# Nanobody variants against a Fido domain-containing protein

The target is a Fido domain-containing protein from Actinomycetes.

Target sequence: MTEYLDANDVIQIAEITLGGRVGVRDWGLLQSAVARPQASVFGEDAYPTLFDKAAALLHSVSSNHSLVDGNKRTGWASAAVFLHINGHPLKEPLDEDAAEEFVLAVAQSQLSNPEIANRLRLFVA

Starting nanobody, numbered sequentially rather than by an antibody scheme: QLQLVESGGGLVQAGGSMRLSCAASRNVSFYAVGWHRQAPGKQRELVAKIEYKKLTYADSVKGRFTISRDNTKNTVYLQMNSLKVEDTAVYYCAAEPPWINIRYWGQGTQVTVSS

The predicted pose of the binder on its target:
């Protein structure tokens, strides 16, 4: 059974990632972002694989400006946590430069969801 | 800011058992949480780690020590059985979020195993 994150989980992840208090600019956008991995179309998952779900979460959190600051880093961290709690921890050591470049491309909507999912596979063990 | 508080250390005879507790100031289900130890004059070494459902043990403690987690109490435990004098050390709880290079440490608890 897939383990999903809620808005409070994402806020906690953001606080850990940023090292402090996190402001929520738009609670509705945050709720929408965390719900996206569970979206269905005619009774079937819109995002069928764990990596499709992680990609949807990464894109929505990083690009929809639900937080006052740190949307890109929080999007990355949230996707990483989602994959981790579903059995796919990140590679050690993490290539931080590659991750930063990747997340920037995601936040600028340069990649389709399948492309994001495929790229996420390269970061996990 | 995550705070970790170890407890349960003390003096125990060789062959005995002891359980260490690491109380976290918040939910650590997202973290890799583990125990490290440092004997006098030695480097700090990993003893056991729980990372979601994956358990890792140092070879020197396999079969004798068991790490576990109680998420309702935000607490991680180290059950130490068949203790040996060489298990004498300060035991530290550590927690790290796997997506960034930060590690939080407790203050440590002394474990002394006497013959």
């Amino acid at each position: 059974m897939t383990e999903y994150l809620d808005a409070n989980d994402v806020i906690q992840i953001a606080e850990i990632t940023l090292g402090g208090r996190v402001g929520v600019r738009d609670w509705g956008l945050l709720q929408s972002a965390v719900a996206r991995p569970q979206a269905s179309v005619f009774g079937e998952d819109a995002y069928p694989t764990l990596f499709d779900k992680a990609a949807a979460l990464l894109h929505s959190v990083s690009s929809n400006h639900s937080l006052v600051d740190g949307n890109k880093r929080t999007g990355w961290a949230s996707a990483a946590v989602f994959l981790h709690i579903n059995g796919h921890p990140l590679k050690e050591p993490l290539d931080e430069d590659a991750a930063e470049e990747f997340v920037l491309a995601v936040a600028q909507s340069q990649l389709s969801n399948p492309e994001i999912a495929n790229r996420l596979r390269l970061f996990v063990a | 800011q995550l705070q970790l508080v170890e407890s349960g250390g003390g003096l125990v005879q060789a062959g005995g058992s002891m359980r260490l507790s690491c109380a976290a100031s918040r939910n650590v289900s997202f973290y890799a949480v583990g125990w490290h130890r440092q004997a006098p004059g030695k480097q700090r070494e990993l003893v056991a780690k729980i990372e979601y459902k994956k358990l890792t043990y140092a070879d020197s403690v396999k079969g004798r020590f068991t790490i576990s987690r109680d998420n309702t109490k935000n607490t991680v435990y180290l059950q130490m059985n068949s203790l040996k004098v060489e298990d004498t050390a300060v035991y530290y709880c550590a927690a790290e979020p796997p997506w960034i290079n930060i590690r939080y440490w407790g203050q440590g608890t002394q474990v002394t195993v006497s013959s």

All structures are predicted, and each effect comes from comparing modelled interfaces, not from measurement.

## E to K at position 96

Changing E to K at position 96, in CDR3, is predicted to improve binding greatly. The glutamate has no stable partner on the target, whereas the lysine lies against target loop residue E92. Reversing the charge probably replaces repulsion with attraction.

Elsewhere, binder R103 gains a salt bridge to E92, and binder Y52 and P98 reach target E3 and V81 respectively, although binder W99 loses its hydrogen bond to target T17. This mutant becomes the parent.

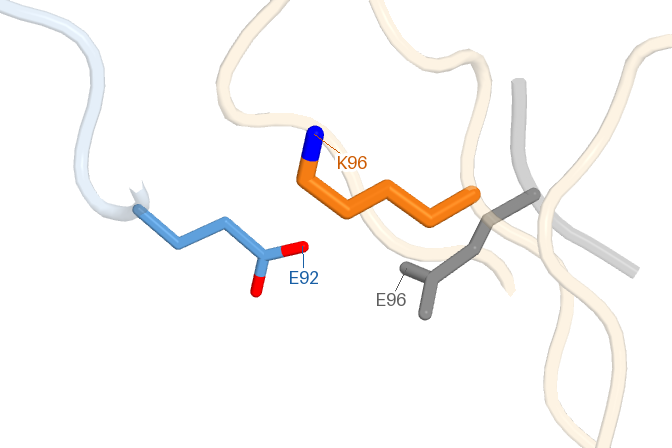
E to K at position 96 beside target E92, with the old side chain gray, the new one orange and the target blue. Here and below, any dashes link polar atoms that lie close in one sampled model; the text counts only contacts that most of the models share.

## K to T at position 96

Predicted affinity falls sharply with K to T at position 96. Short and uncharged, threonine does not keep the contact with target E92. Binder E51 also leaves target H84, and binder N101 loses target P93 and its hydrogen bond to the L94 backbone. Simply lacking a negative charge here appears insufficient to match lysine, which stays.

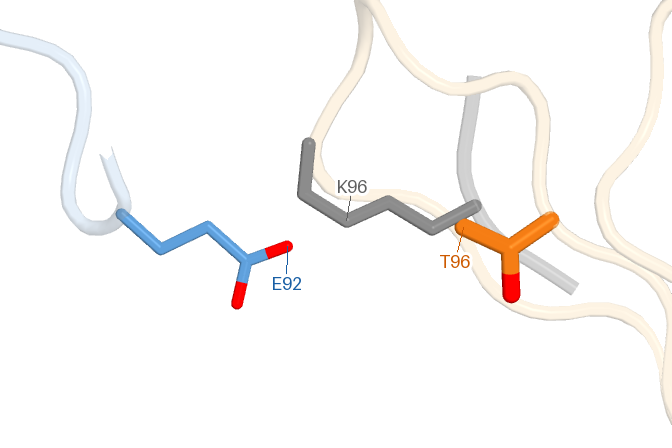
K to T at position 96, with target E92.

## W to M at position 99

W to M at position 99, in CDR3, is predicted to be severely damaging. The tryptophan rests on I16, A77 and V81 of the target's helices, and its backbone hydrogen-bonds to target W76. The mutant cannot be placed reliably, so its contacts are unknown. A slim, flexible methionine plausibly cannot cover this nonpolar surface as the broad indole does. The parent keeps W99.

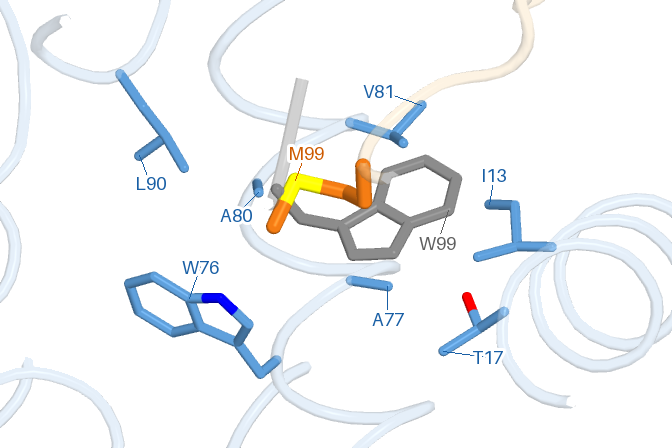
W to M at position 99, among target I13, T17, W76, A77 and V81.

## E to M at position 51

In CDR2, E to M at position 51 is expected to hurt badly. The parent's glutamate sits against H84 on a target helix, and methionine removes a carboxylate that could pair with that histidine. This explanation is tentative, because the mutant's modelled position is uncertain. E51 is retained.

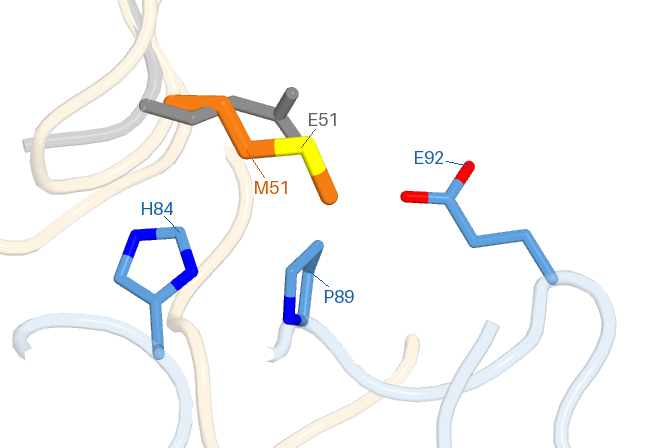
E to M at position 51, laid onto the parent's pose, with target H84, P89 and E92.

## F to L at position 30

The CDR1 change F to L at position 30 is predicted to impair binding. Phenylalanine spans target D9, Q12, I13 and V81, while leucine reaches only I13. Both are hydrophobic, so the size and flat face of the ring are probably what suit this helical surface. The change is dropped.

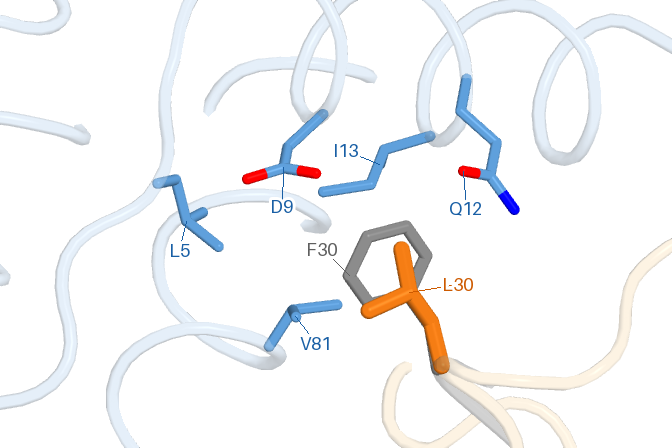
F to L at position 30, with target L5, D9, Q12, I13 and V81.

## S to Q at position 29

With S to Q at position 29, also in CDR1, predicted affinity rises. Serine makes no lasting contact, but the longer glutamine hydrogen-bonds to target Q12, and neighbouring binder F30 now touches target L5 as well. The extra reach seems to put an idle polar position to use. The parent now carries Q29 and K96.

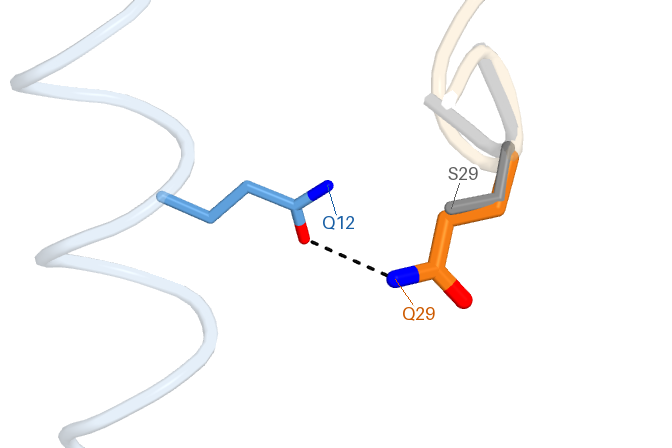
S to Q at position 29, with target Q12.

## N to M at position 101

N to M at position 101, in CDR3, is predicted to be damaging. Asparagine fits against target P93, L94 and E96, hydrogen-bonding to E96 and the L94 backbone. Methionine keeps only a packing contact with target E96, probably a poor exchange at so polar a site.

Binder K96 gains a salt bridge to target E92, but binder P98 loses target V81, and the W99 backbone loses its bond to target W76. The parent is unchanged.

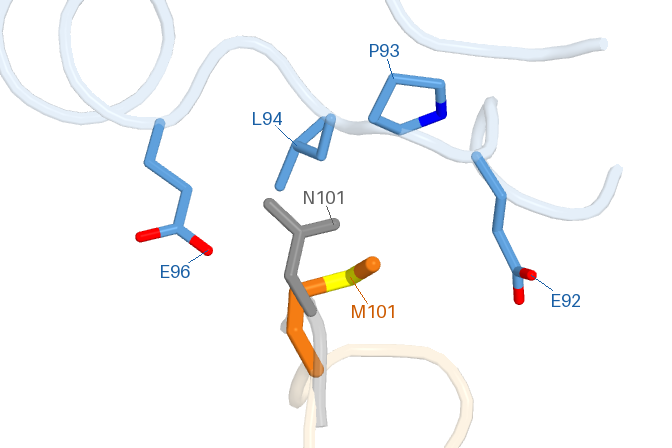
N to M at position 101, with target E92, P93, L94 and E96.

## N to R at position 101

Predicted affinity holds about level with N to R at position 101. Arginine gives up the asparagine's hydrogen bonds and its contacts with target P93 and L94, but forms a salt bridge to target E96. Binder P97 gains target I16, while binder K96 no longer lies against target E92.

The same P98 and W99 contacts disappear as with methionine, which suggests that a polar partner for target E96 helps make the difference. With no clear gain, N101 stays.

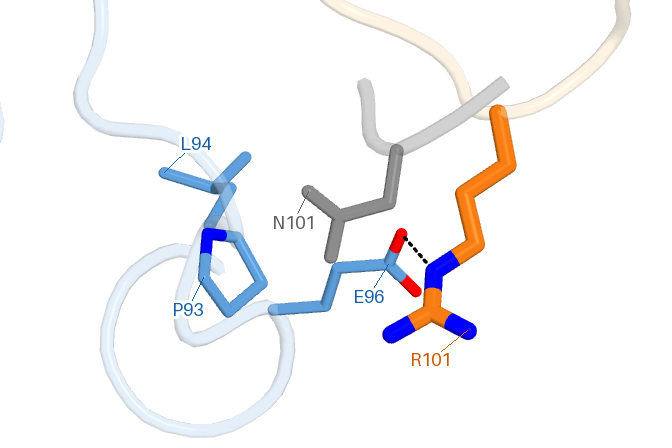
N to R at position 101, with target P93, L94 and E96.

## P to F at position 98

P to F at position 98, in CDR3, is predicted to be highly advantageous. Phenylalanine touches target V81 and H84, just as proline does, and the only new contact is between binder R26 and target I16. The contacts alone therefore do not explain so large an effect. The ring may bury more of the helix surface, or removing proline may let the loop settle differently. F98 joins Q29 and K96 in the parent.

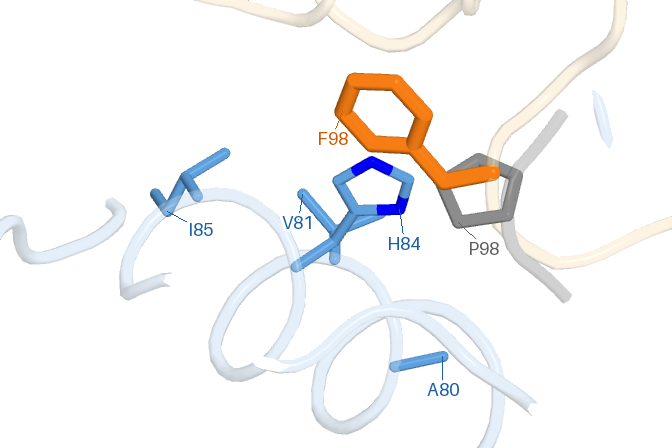
P to F at position 98, with target A80, V81, H84 and I85.

## K to V at position 96

Changing K to V at position 96 is expected to hurt. In this parent the lysine both lies against target E92 and forms a salt bridge with it, and valine does neither. Binder N101 also loses its hydrogen bonds to target L94 and E96, though binder F98 gains target I85. As with threonine, length and positive charge seem to be what is missing, and lysine is kept.

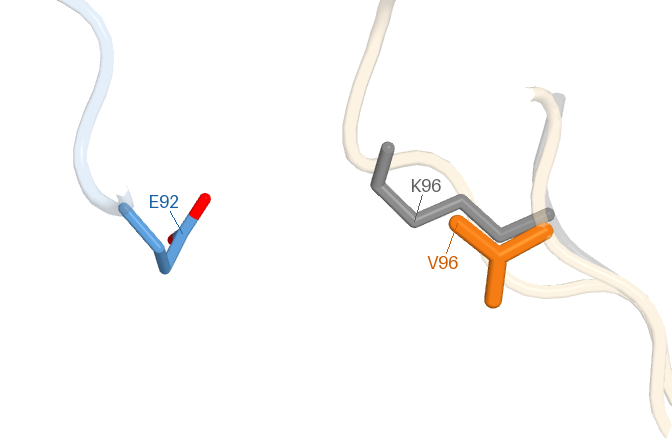
K to V at position 96, with target E92.

## F to Y at position 30

F to Y at position 30 is predicted to be tolerated, with little effect either way. Tyrosine preserves the ring's contacts with target L5, D9, Q12, I13, V81 and I85, and adds a hydrogen bond to D9. That bond may only repay the cost of taking the hydroxyl out of water. F30 remains in the parent.

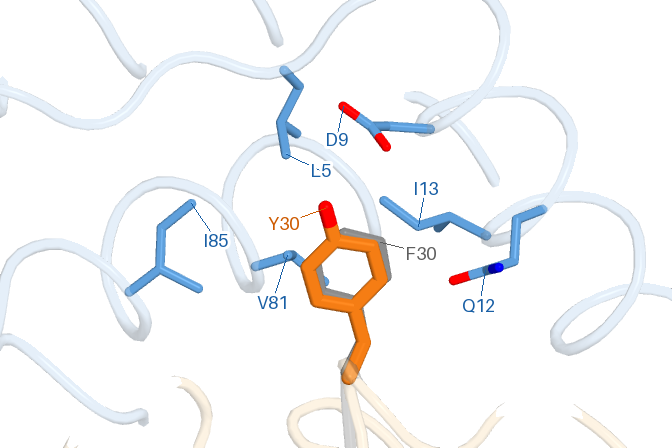
F to Y at position 30, with target L5, D9, Q12, I13, V81 and I85.

## E to Y at position 51

Predicted affinity falls steeply with E to Y at position 51. Glutamate lies against target H84 and hydrogen-bonds to it, whereas tyrosine only grazes it. Binder P97 gains target I16, but K96 and F98 lose their packing against target E92 and V81 respectively, and N101 loses its bond to the target L94 backbone.

Taken with the methionine mutant, this suggests that H84 prefers a compact hydrogen-bond acceptor here to a bulky or nonpolar group. E51 stays.

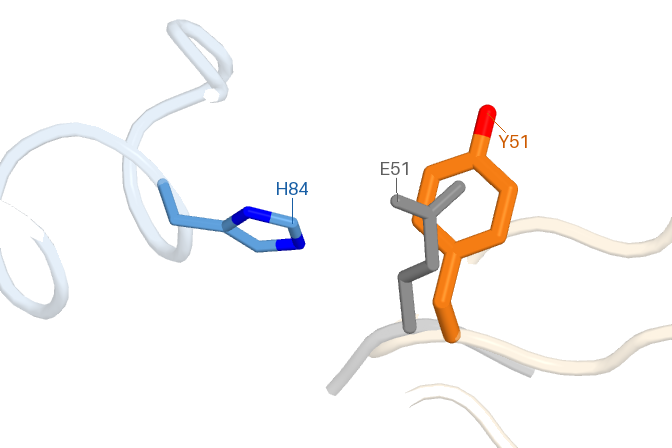
E to Y at position 51, with target H84.

## F to S at position 98

F to S at position 98 is predicted to impair binding severely. Serine hydrogen-bonds to target H84 but gives up the ring's packing against H84 and V81. The surrounding contacts shift too: binder Y52 leaves target E3 for H84, and binder P97 and I100 replace R26 at target I16. A small polar group apparently cannot make up for the lost nonpolar surface, and the change is not carried forward.

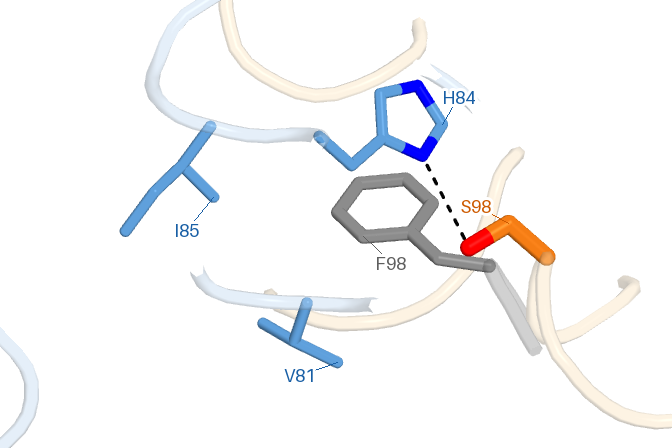
F to S at position 98, with target V81, H84 and I85.

## F to N at position 98

The change F to N at position 98 is expected to hurt greatly. Asparagine touches target H84 and hydrogen-bonds to it, but misses V81. Binder P97 gains target I16, while binder R26, Y52 and K96 lose their packing against target I16, E3 and E92 respectively. Proline, serine and asparagine all trail phenylalanine, which points to a preference for a large hydrophobic side chain. The parent keeps F98.

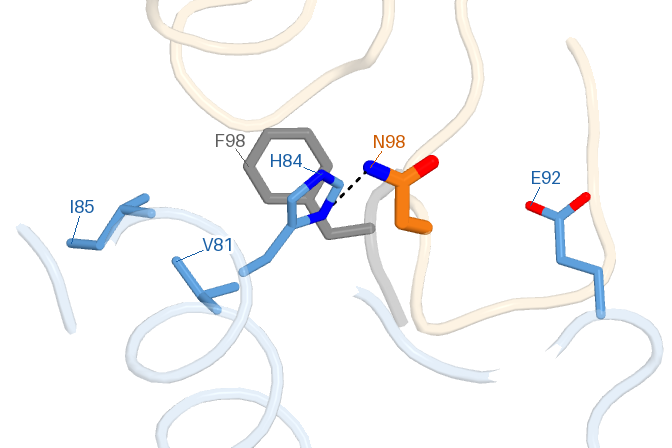
F to N at position 98, with target V81, H84, I85 and E92.

## Y to H at position 52

In CDR2, Y to H at position 52 is predicted to be roughly neutral. Histidine reproduces the tyrosine's hydrogen bond to target E3 and its contacts with E3 and I85, so either polar ring seems to serve. Binder P97 gains target I16, while K96 loses its packing against target E92 and N101 its hydrogen bonds to target L94 and E96, at no evident net cost. Y52 is retained.

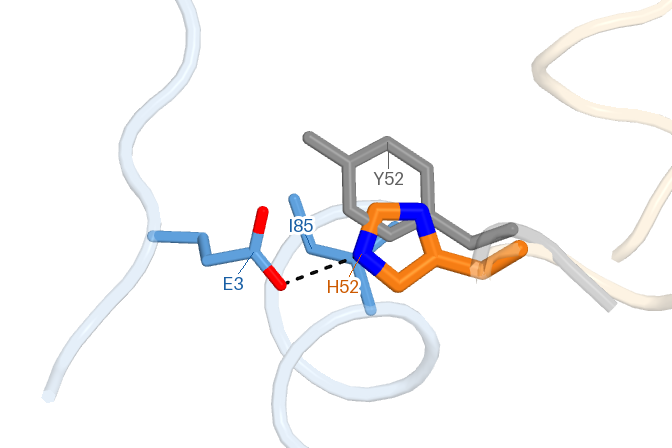
Y to H at position 52, with target E3 and I85.

## Q to R at position 29

Q to R at position 29 leaves predicted affinity essentially unchanged. The hydrogen bond to target Q12 gives way to a salt bridge with target D9, about a helical turn away. Binder K96 again loses its packing against target E92, and N101 its hydrogen bonds to target L94 and E96. One polar contact appears to substitute for another, and the parent keeps Q29.

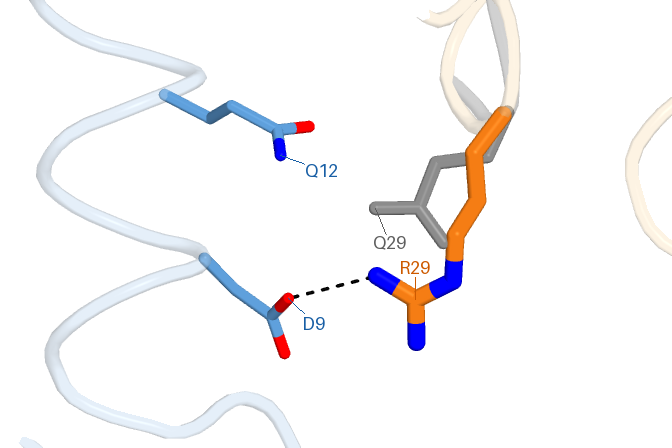
Q to R at position 29, with target D9 and Q12.

## The final design

The best design in the series combines S to Q at position 29, E to K at position 96 and P to F at position 98. It is predicted to bind far better than the starting nanobody, and its interface is modelled with confidence.

Final sequence: QLQLVESGGGLVQAGGSMRLSCAASRNVQFYAVGWHRQAPGKQRELVAKIEYKKLTYADSVKGRFTISRDNTKNTVYLQMNSLKVEDTAVYYCAAKPFWINIRYWGQGTQVTVSS

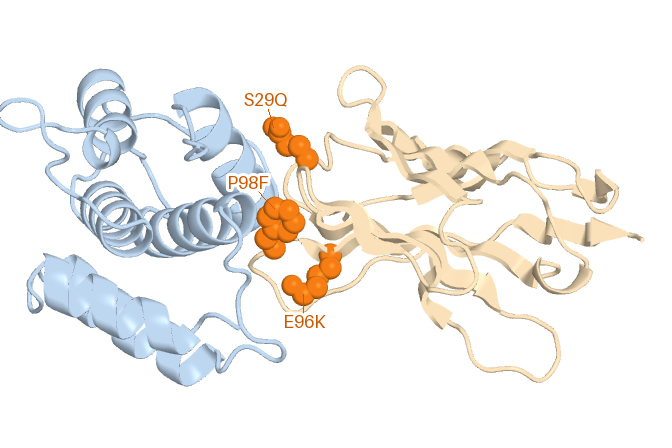
The final complex, with the target pale blue, the binder pale orange and the side chains that differ from the start as orange spheres.

## What this target wants from a binder

The predictions favor large aromatic side chains against the target's helices. Binder F30, or tyrosine in its place, covers the patch around target I13 and V81. Binder F98 lies on target V81 and H84, and W99 on target I13, I16, A77 and V81.

Around these rings, the predictions favor matched polar partners: binder E51 for target H84, binder K96 for target E92, and glutamine or arginine at position 29 for target Q12 or D9 respectively. Tyrosine or histidine at position 52 suits target E3, and asparagine or arginine at position 101 suits target E96.

The changes to avoid, on these predictions, are smaller nonaromatic residues at positions 30, 98 and 99, acidic or short uncharged ones at 96, methionine or tyrosine at 51, and methionine at 101. A new hydrogen bond is not expected to help when it comes at the expense of aromatic packing.